The binder covers a surface of a GIY-YIG nuclease family protein from Eubacteriales that is formed by helices rich in lysine and arginine, together with a neighbouring strand and loops. Tyrosines lie among the charged side chains.

The target sequence, which may be a single domain of the protein, is: MYYTYILRCSDNSLYTGITADINRRMSEHFSQNEKCAKYTRTHKAAKLESVWISENRATASKLEYHIKQLTKKQKENIISDKSLALLNKIIPIGNYKYSDIELNIQSK

The starting design is a minibinder of 87 residues: GPLSAAEAEEEEELGSQPPDVSDREEHVEYYREKYRNRNEPRIRRDLRELFRLFRRFKRLVEAGDPRDRRLIRRLDNQMYPVMFRLD

Backbone model:
Amino acid sequence: MYYTYILRCSDNSLYTGITADINRRMSEHFSQNEKCAKYTRTHKAAKLESVWISENRATASKLEYHIKQLTKKQKENIISDKSLALLNKIIPIGNYKYSDIELNIQSK
Amino acid sequence: GPLSAAEAEEEEELGSQPPDVSDREEHVEYYREKYRNRNEPRIRRDLRELFRLFRRFKRLVEAGDPRDRRLIRRLDNQMYPVMFRLD
Repeated sequence: MYYTYILRCSDNSLYTGITADINRRMSEHFSQNEKCAKYTRTHKAAKLESVWISENRATASKLEYHIKQLTKKQKENIISDKSLALLNKIIPIGNYKYSDIELNIQSK
Repeated sequence: GPLSAAEAEEEEELGSQPPDVSDREEHVEYYREKYRNRNEPRIRRDLRELFRLFRRFKRLVEAGDPRDRRLIRRLDNQMYPVMFRLD
């Protein structure tokens, strides 16, 4: 099982990545430790906005690639609609399931 | 030099992350390890193409010429179809 995610940073920018372990990766991003992405070292992670579950790294990487080609407005639409419909003609969006577990990762 | 205000606005509007050599190197290393003992001609051809794209991408990023920003993004994007064939 693999995850493709969209992270909102404190400057309102969006970061897209993949991981096998969503809890560990979010811990790295939010703590800004040495293992977090270079981008989130200078654009502090603020909120996990969207998570998509798929079978393996290859499938997750395909979604990551296509999300990274989108404009910010299109990424915002994925977040608000909780839907990959705008990618329907480009990738088999049925390979991805929206995840409801966002709250377990954000510190309270 | 550093990104101008116009260049920073373009990056935000496109929604693209800045290219990261370390991140892409991890992707390339994943496929090198996955196929370390494989000699099928199609796999070798795709690995050579991936390494060629990565080396050019890395060279341009490290040179830091702002005139290469569009080419750098194109090279980064070109590695994905090759990786997808290796998947």

All structures here are computed, and so is the effect of each edit on binding; nothing is measured. Edits are always made in the binder, and target residues are identified as such.

The first design carries p.His27Lys in helix 2, where the histidine donates or accepts a hydrogen bond with target Arg57. The modelled interaction gets much stronger, and this design becomes the current lead. Lys27 lies against target Ile18 and forms a salt bridge with target Glu64, while binder Asp20 gains contact with target Tyr15. Lysine probably suits the site because it offers both a hydrocarbon stem for the isoleucine and a positive tip for the glutamate.

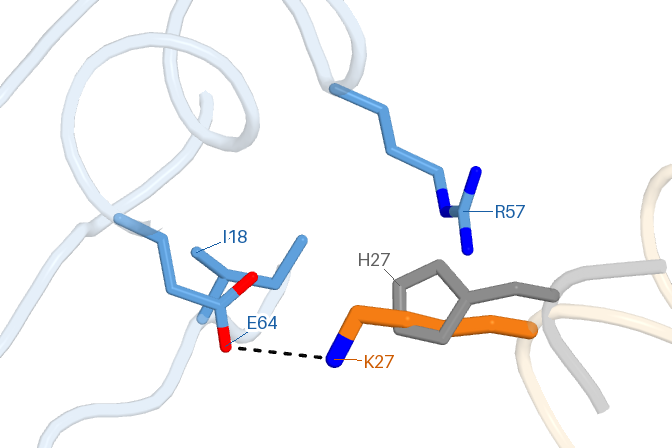
The p.His27Lys edit, with the old side chain in gray, the new one in orange, and target Ile18, Arg57 and Glu64 in blue. Throughout, dashed lines are the polar contacts of just the one model drawn; a bond that most other predictions lack is treated as absent in the text.

In helix 4, p.Phe84Tyr adds a hydroxyl to a ring that rests on target Ser61, Lys62 and Tyr65. The design comes out far behind in the prediction, and the edit is dropped. Tyr84 still meets target Ser61 and Lys62 but loses Tyr65. Elsewhere, binder Asp20 parts from target Tyr15, and binder Asp76 loses its salt bridge to target Lys68. The site may have little tolerance for the added length and polarity.

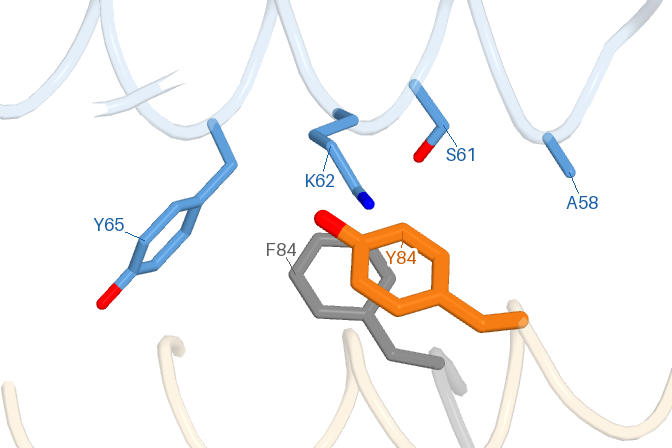
The p.Phe84Tyr edit beside target Ala58, Ser61, Lys62 and Tyr65.

The next design combines p.Glu13Arg, p.Ser16Gln and p.Pro81His. In the binder, Glu13 of helix 1 shares a backbone hydrogen bond with target Lys72, the loop residue Ser16 grazes target Leu14, and Pro81 of helix 4 has no consistent partner. The result is a predicted gain, and all three edits enter the current lead. Arg13 and Gln16 make no lasting contact in this model, whereas His81 rests against target Tyr65 and hydrogen-bonds to it. Binder Asn77 also settles against that tyrosine. Fuller coverage of its ring is a plausible explanation, but the effects of the three edits cannot be separated.

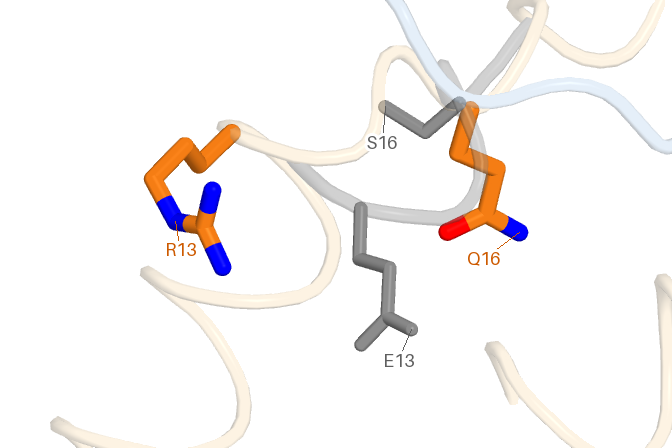
The p.Glu13Arg and p.Ser16Gln edits, with the old binder laid onto the new pose and no target residue near enough to draw.

With p.Lys27Phe, an aromatic ring replaces the lysine that touches target Ile18 and pairs with target Glu64. A large predicted loss follows, so Lys27 stays. Phe27 contacts target Ile18 and Arg57, but the salt bridge is gone and the binder shifts on the target. Nonpolar contact alone appears to be a poor substitute for the charge pair.

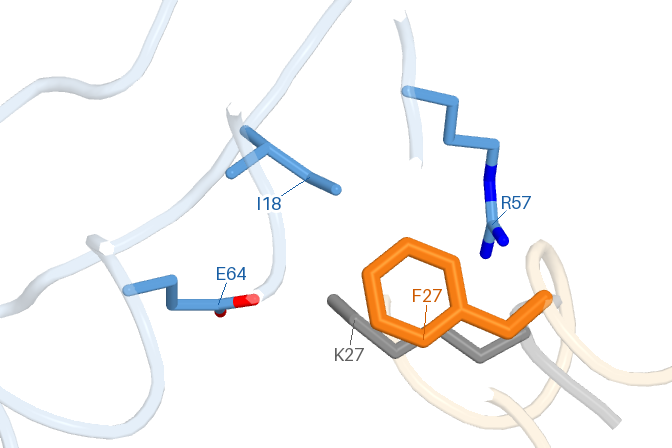
The p.Lys27Phe edit with target Ile18, Arg57 and Glu64.

The edit p.Phe84Val puts a short, branched side chain in place of the ring lying across target Ser61, Lys62 and Tyr65. In the prediction this design scores far below the current lead, and it is set aside. Val84 has no stable contact with the target, the binder moves, and binder Gln17 loses its packing against target Thr16 and Lys68. Valine is probably too short to span the patch that phenylalanine covers.

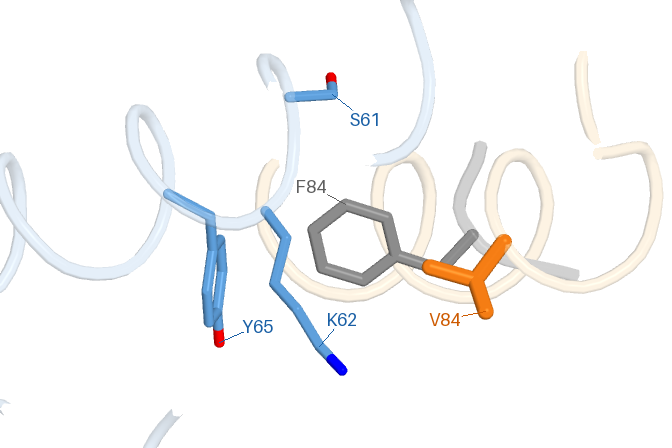
The p.Phe84Val edit with target Ser61, Lys62 and Tyr65.

Back in helix 2, p.Glu26Pro changes a residue that does not regularly touch the target. The modelled interaction is essentially unchanged, and the current lead keeps Glu26. Pro26 also stays clear of the target. Other contacts are traded: binder Glu11 gains a salt bridge to target Lys72, for example, while binder Asp76 loses its bridge to target Lys68. Proline often disrupts helices, but it may be tolerated here because the position is early in the helix and outside the interface.

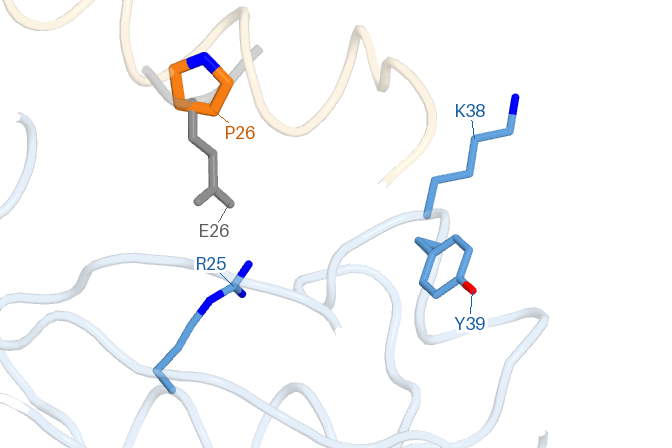
The p.Glu26Pro edit with target Arg25, Lys38 and Tyr39.

Another design introduces p.Tyr80Leu in helix 4. The tyrosine lies against target Glu64, Tyr65 and Lys68 and forms a hydrogen bond with the glutamate. The modelled interaction gets weaker, and Tyr80 is retained. Leu80 still touches target Tyr65 and Lys68 but no longer reaches Glu64, and binder Asn77 comes away from target Tyr65. Leucine thus seems to replace part of the ring's packing while offering nothing in place of the hydroxyl.

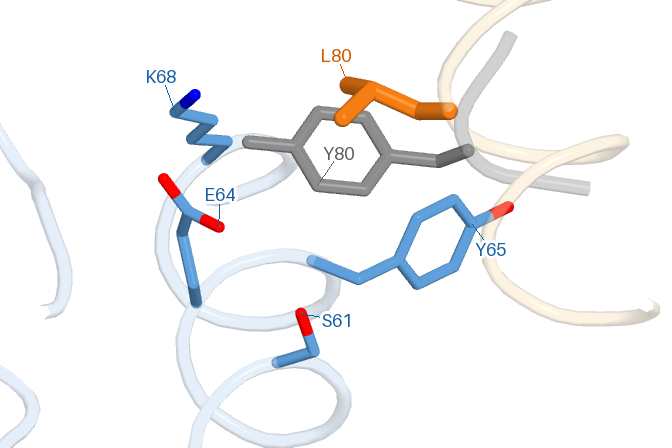
The p.Tyr80Leu edit with target Ser61, Glu64, Tyr65 and Lys68.

In p.Phe84Leu, the ring that covers target Ser61, Lys62 and Tyr65 is exchanged for an aliphatic side chain longer than valine. The predicted loss is large, and the edit is not kept. Leu84 only brushes target Lys62, and binder Asp20 loses its hydrogen bond to target Tyr15. Together with the tyrosine and valine results, this suggests that the site depends on the size and flat shape of phenylalanine as well as its hydrophobicity.

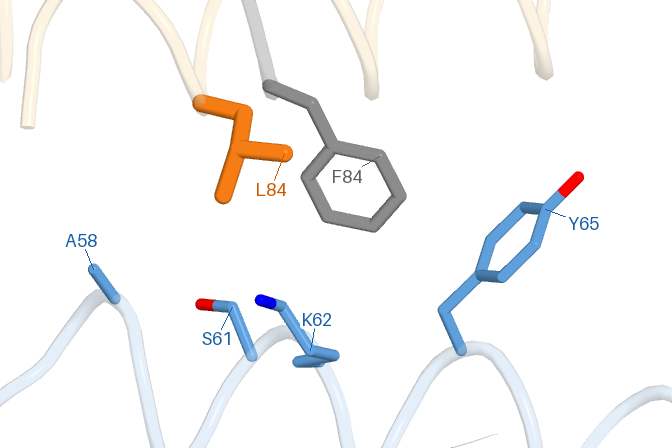
The p.Phe84Leu edit with target Ala58, Ser61, Lys62 and Tyr65.

The loop edit p.Gln17Gly removes a side chain from a residue that contacts target Tyr15, Thr16 and Lys68 and hydrogen-bonds to the backbone of that threonine. This design comes out ahead in the prediction and becomes the current lead. Gly17 makes only glancing contact with target Tyr39, but its neighbours rearrange. Binder Gln16 now hydrogen-bonds to the backbone of target Lys68, and the backbone hydrogen bond to target Lys75 passes from binder Gly15 to binder Leu14. Glycine's conformational freedom may let the loop settle in a way that outweighs the contacts given up.

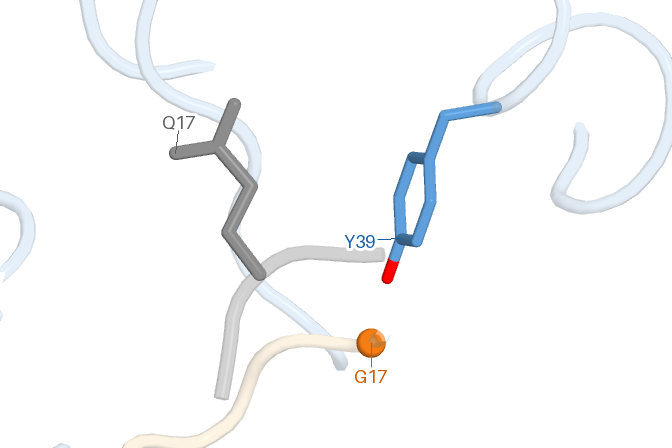
The p.Gln17Gly edit near target Tyr39, with the old binder laid onto the new pose.

The edit p.Phe84Leu is then made in this new background, where the phenylalanine still sits on target Ser61, Lys62 and Tyr65. The modelled interaction gets much weaker, and Phe84 remains. This time Leu84 touches only target Tyr65, from which binder Asn77 withdraws. The preference for phenylalanine therefore appears to hold with either version of the loop.

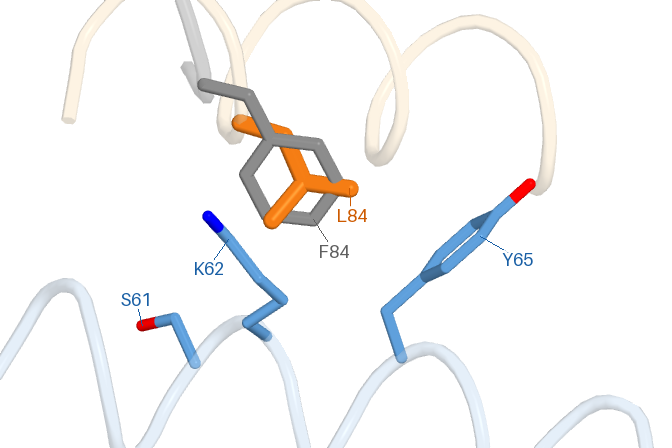
The p.Phe84Leu edit with target Ser61, Lys62 and Tyr65.

Next, p.Lys27Glu reverses the charge of the residue that forms a salt bridge with target Glu64. The design scores below the current lead in the prediction and is not carried forward. Glu27 places a negative charge near that same glutamate. New salt bridges, from binder Asp23 to target Arg25 and from binder Asp76 to target Lys68, may partly offset the repulsion. Histidine, phenylalanine and glutamate all trail lysine here, which points to the value of a positive charge that reaches target Glu64.

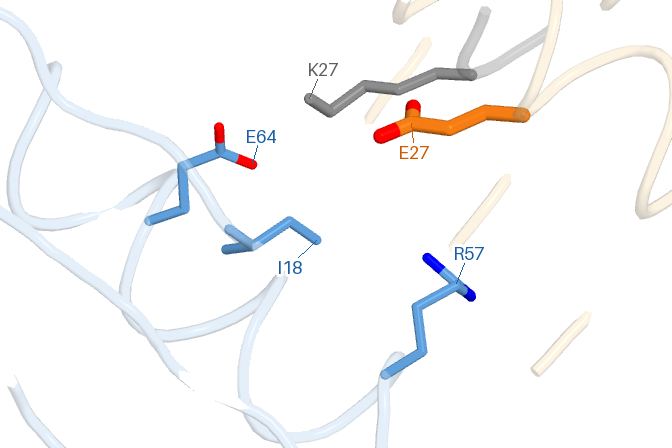
The p.Lys27Glu edit with target Ile18, Arg57 and Glu64.

The edits p.Gln16Leu, p.Asn77His and p.Asp87Ser arrive together. Beforehand, binder Gln16 hydrogen-bonds to target Lys75 and the backbone of target Lys68. Binder Asn77, in helix 4, lies against target Tyr65 and hydrogen-bonds to target Gln69, while the binder's terminal Asp87 touches target Ala58. The combination falls far behind in the prediction, and none of it is kept. The binder cannot be placed reliably on the target, so the new contacts are unknown. Disturbed hydrogen bonds or the removal of a negative charge could contribute, but no single edit can be blamed.

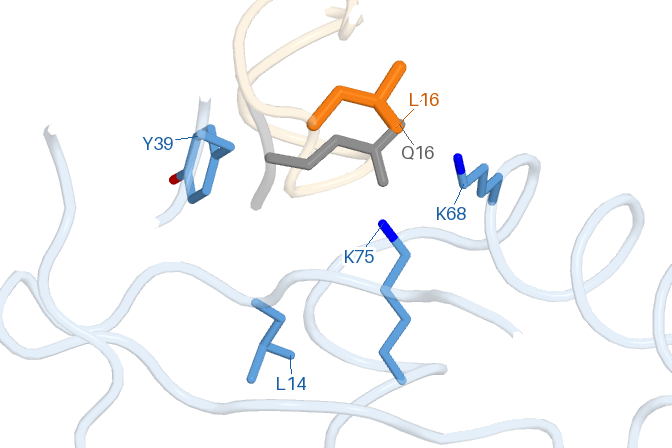
The p.Gln16Leu edit with target Leu14, Tyr39, Lys68 and Lys75.

On its own, p.Asp87Met replaces the terminal aspartate that rests on target Ala58. The outcome is a large predicted loss, and Asp87 stays. Met87 still touches target Ala58, although binder Phe84 loses contact with target Ser61. This small rearrangement does not readily explain so large an effect. An acidic side chain may be better suited to this generally basic surface, even without a modelled salt bridge.

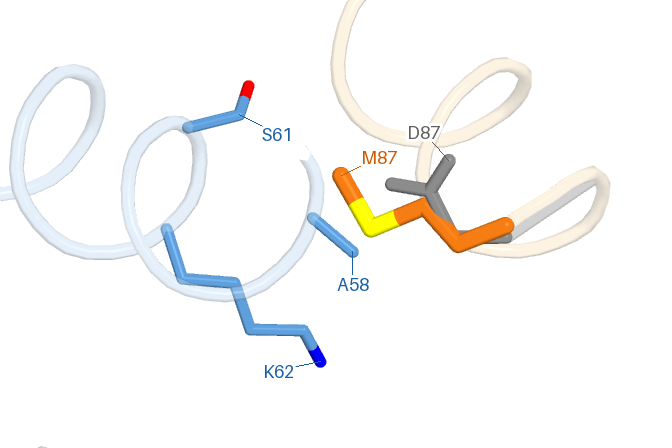
The p.Asp87Met edit with target Ala58, Ser61 and Lys62.

In helix 1, p.Glu11Tyr alters a glutamate that has no persistent partner on the target. The modelled interaction gets stronger, and the edit joins the current lead. Tyr11 has no persistent partner either, so the contacts do not explain the gain.

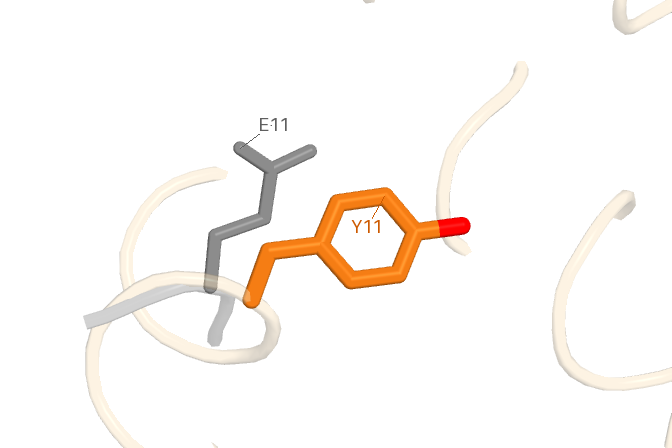
The p.Glu11Tyr edit, with no target residue close enough to draw.

Further along that helix, p.Leu14Gly removes the side chain of a residue whose backbone hydrogen-bonds to target Lys75. The prediction puts the design about level with the current lead, which keeps its leucine. Gly14 makes the same hydrogen bond, which probably explains why the side chain matters little.

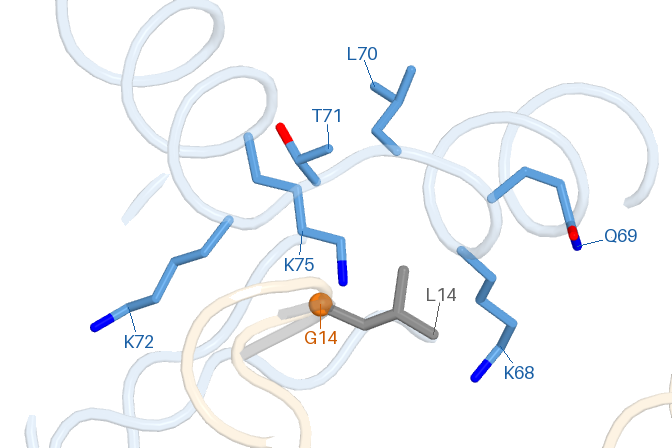
The p.Leu14Gly edit with target Lys68, Gln69, Leu70, Thr71, Lys72 and Lys75.

The edit p.Tyr31Ser shortens a helix 2 residue that hydrogen-bonds to target Arg57. The design scores far below the current lead in the prediction, and Tyr31 is retained. Ser31 makes no regular contact with the target, and binder Asp20 loses its packing against target Tyr15. Serine also has a hydroxyl, but without the ring it probably cannot carry that group as far as the arginine.

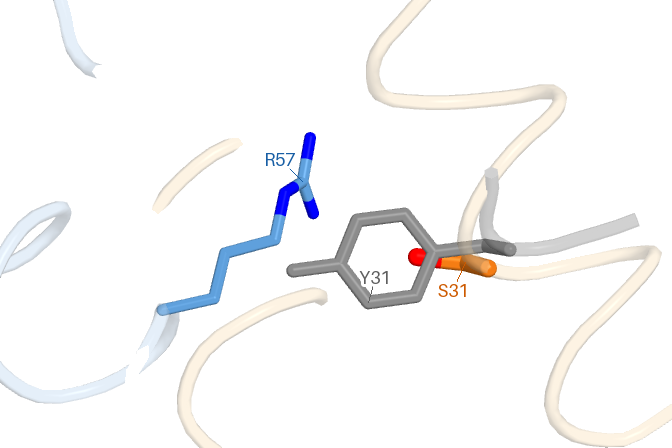
The p.Tyr31Ser edit with target Arg57.

The best design overall carries p.Glu11Tyr, p.Glu13Arg, p.Ser16Gln, p.Gln17Gly, p.His27Lys and p.Pro81His. It comes out far ahead of the starting design in the prediction, and its interface is modelled with confidence.

Its sequence is: GPLSAAEAEEYERLGQGPPDVSDREEKVEYYREKYRNRNEPRIRRDLRELFRLFRRFKRLVEAGDPRDRRLIRRLDNQMYHVMFRLD

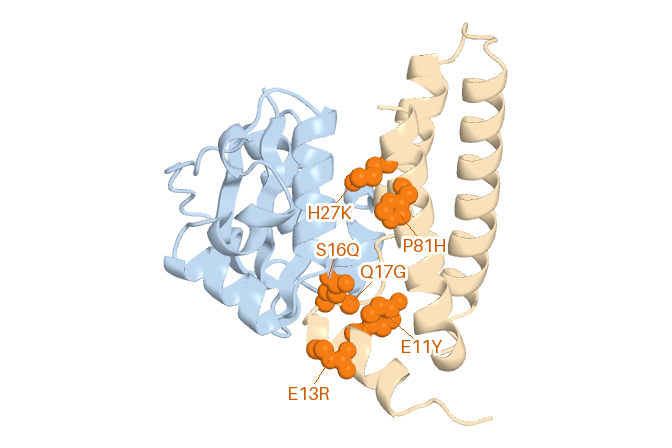
The whole final complex, with the target in pale blue, the binder in pale orange, and side chains that differ from the start as orange spheres.

Against this target, the predictions favor a binder that lays aromatic side chains from helix 4 around target Tyr65. Binder position 84 calls for phenylalanine, with tyrosine, valine and leucine all far behind. Position 80 favors a tyrosine that both packs and hydrogen-bonds to target Glu64. Binder Asn77 and His81 add packing and hydrogen bonds to this patch, although neither is tested alone. In helix 2, the predictions favor a long, positive side chain at position 27, between target Ile18 and Glu64, and a tyrosine at position 31 that can reach target Arg57.

In the binder's first loop, glycine is favored over glutamine at position 17, and binder residues 13 to 15 engage the target largely through their backbone. Aspartate is preferred to methionine at position 87, and tyrosine to glutamate at position 11, for reasons the contacts leave open. The changes to avoid, according to the predictions, are reshaping the ring at position 84, shortening the tyrosines at 31 and 80, removing or reversing the charge at 27, and making the combined edit tried at 16, 77 and 87.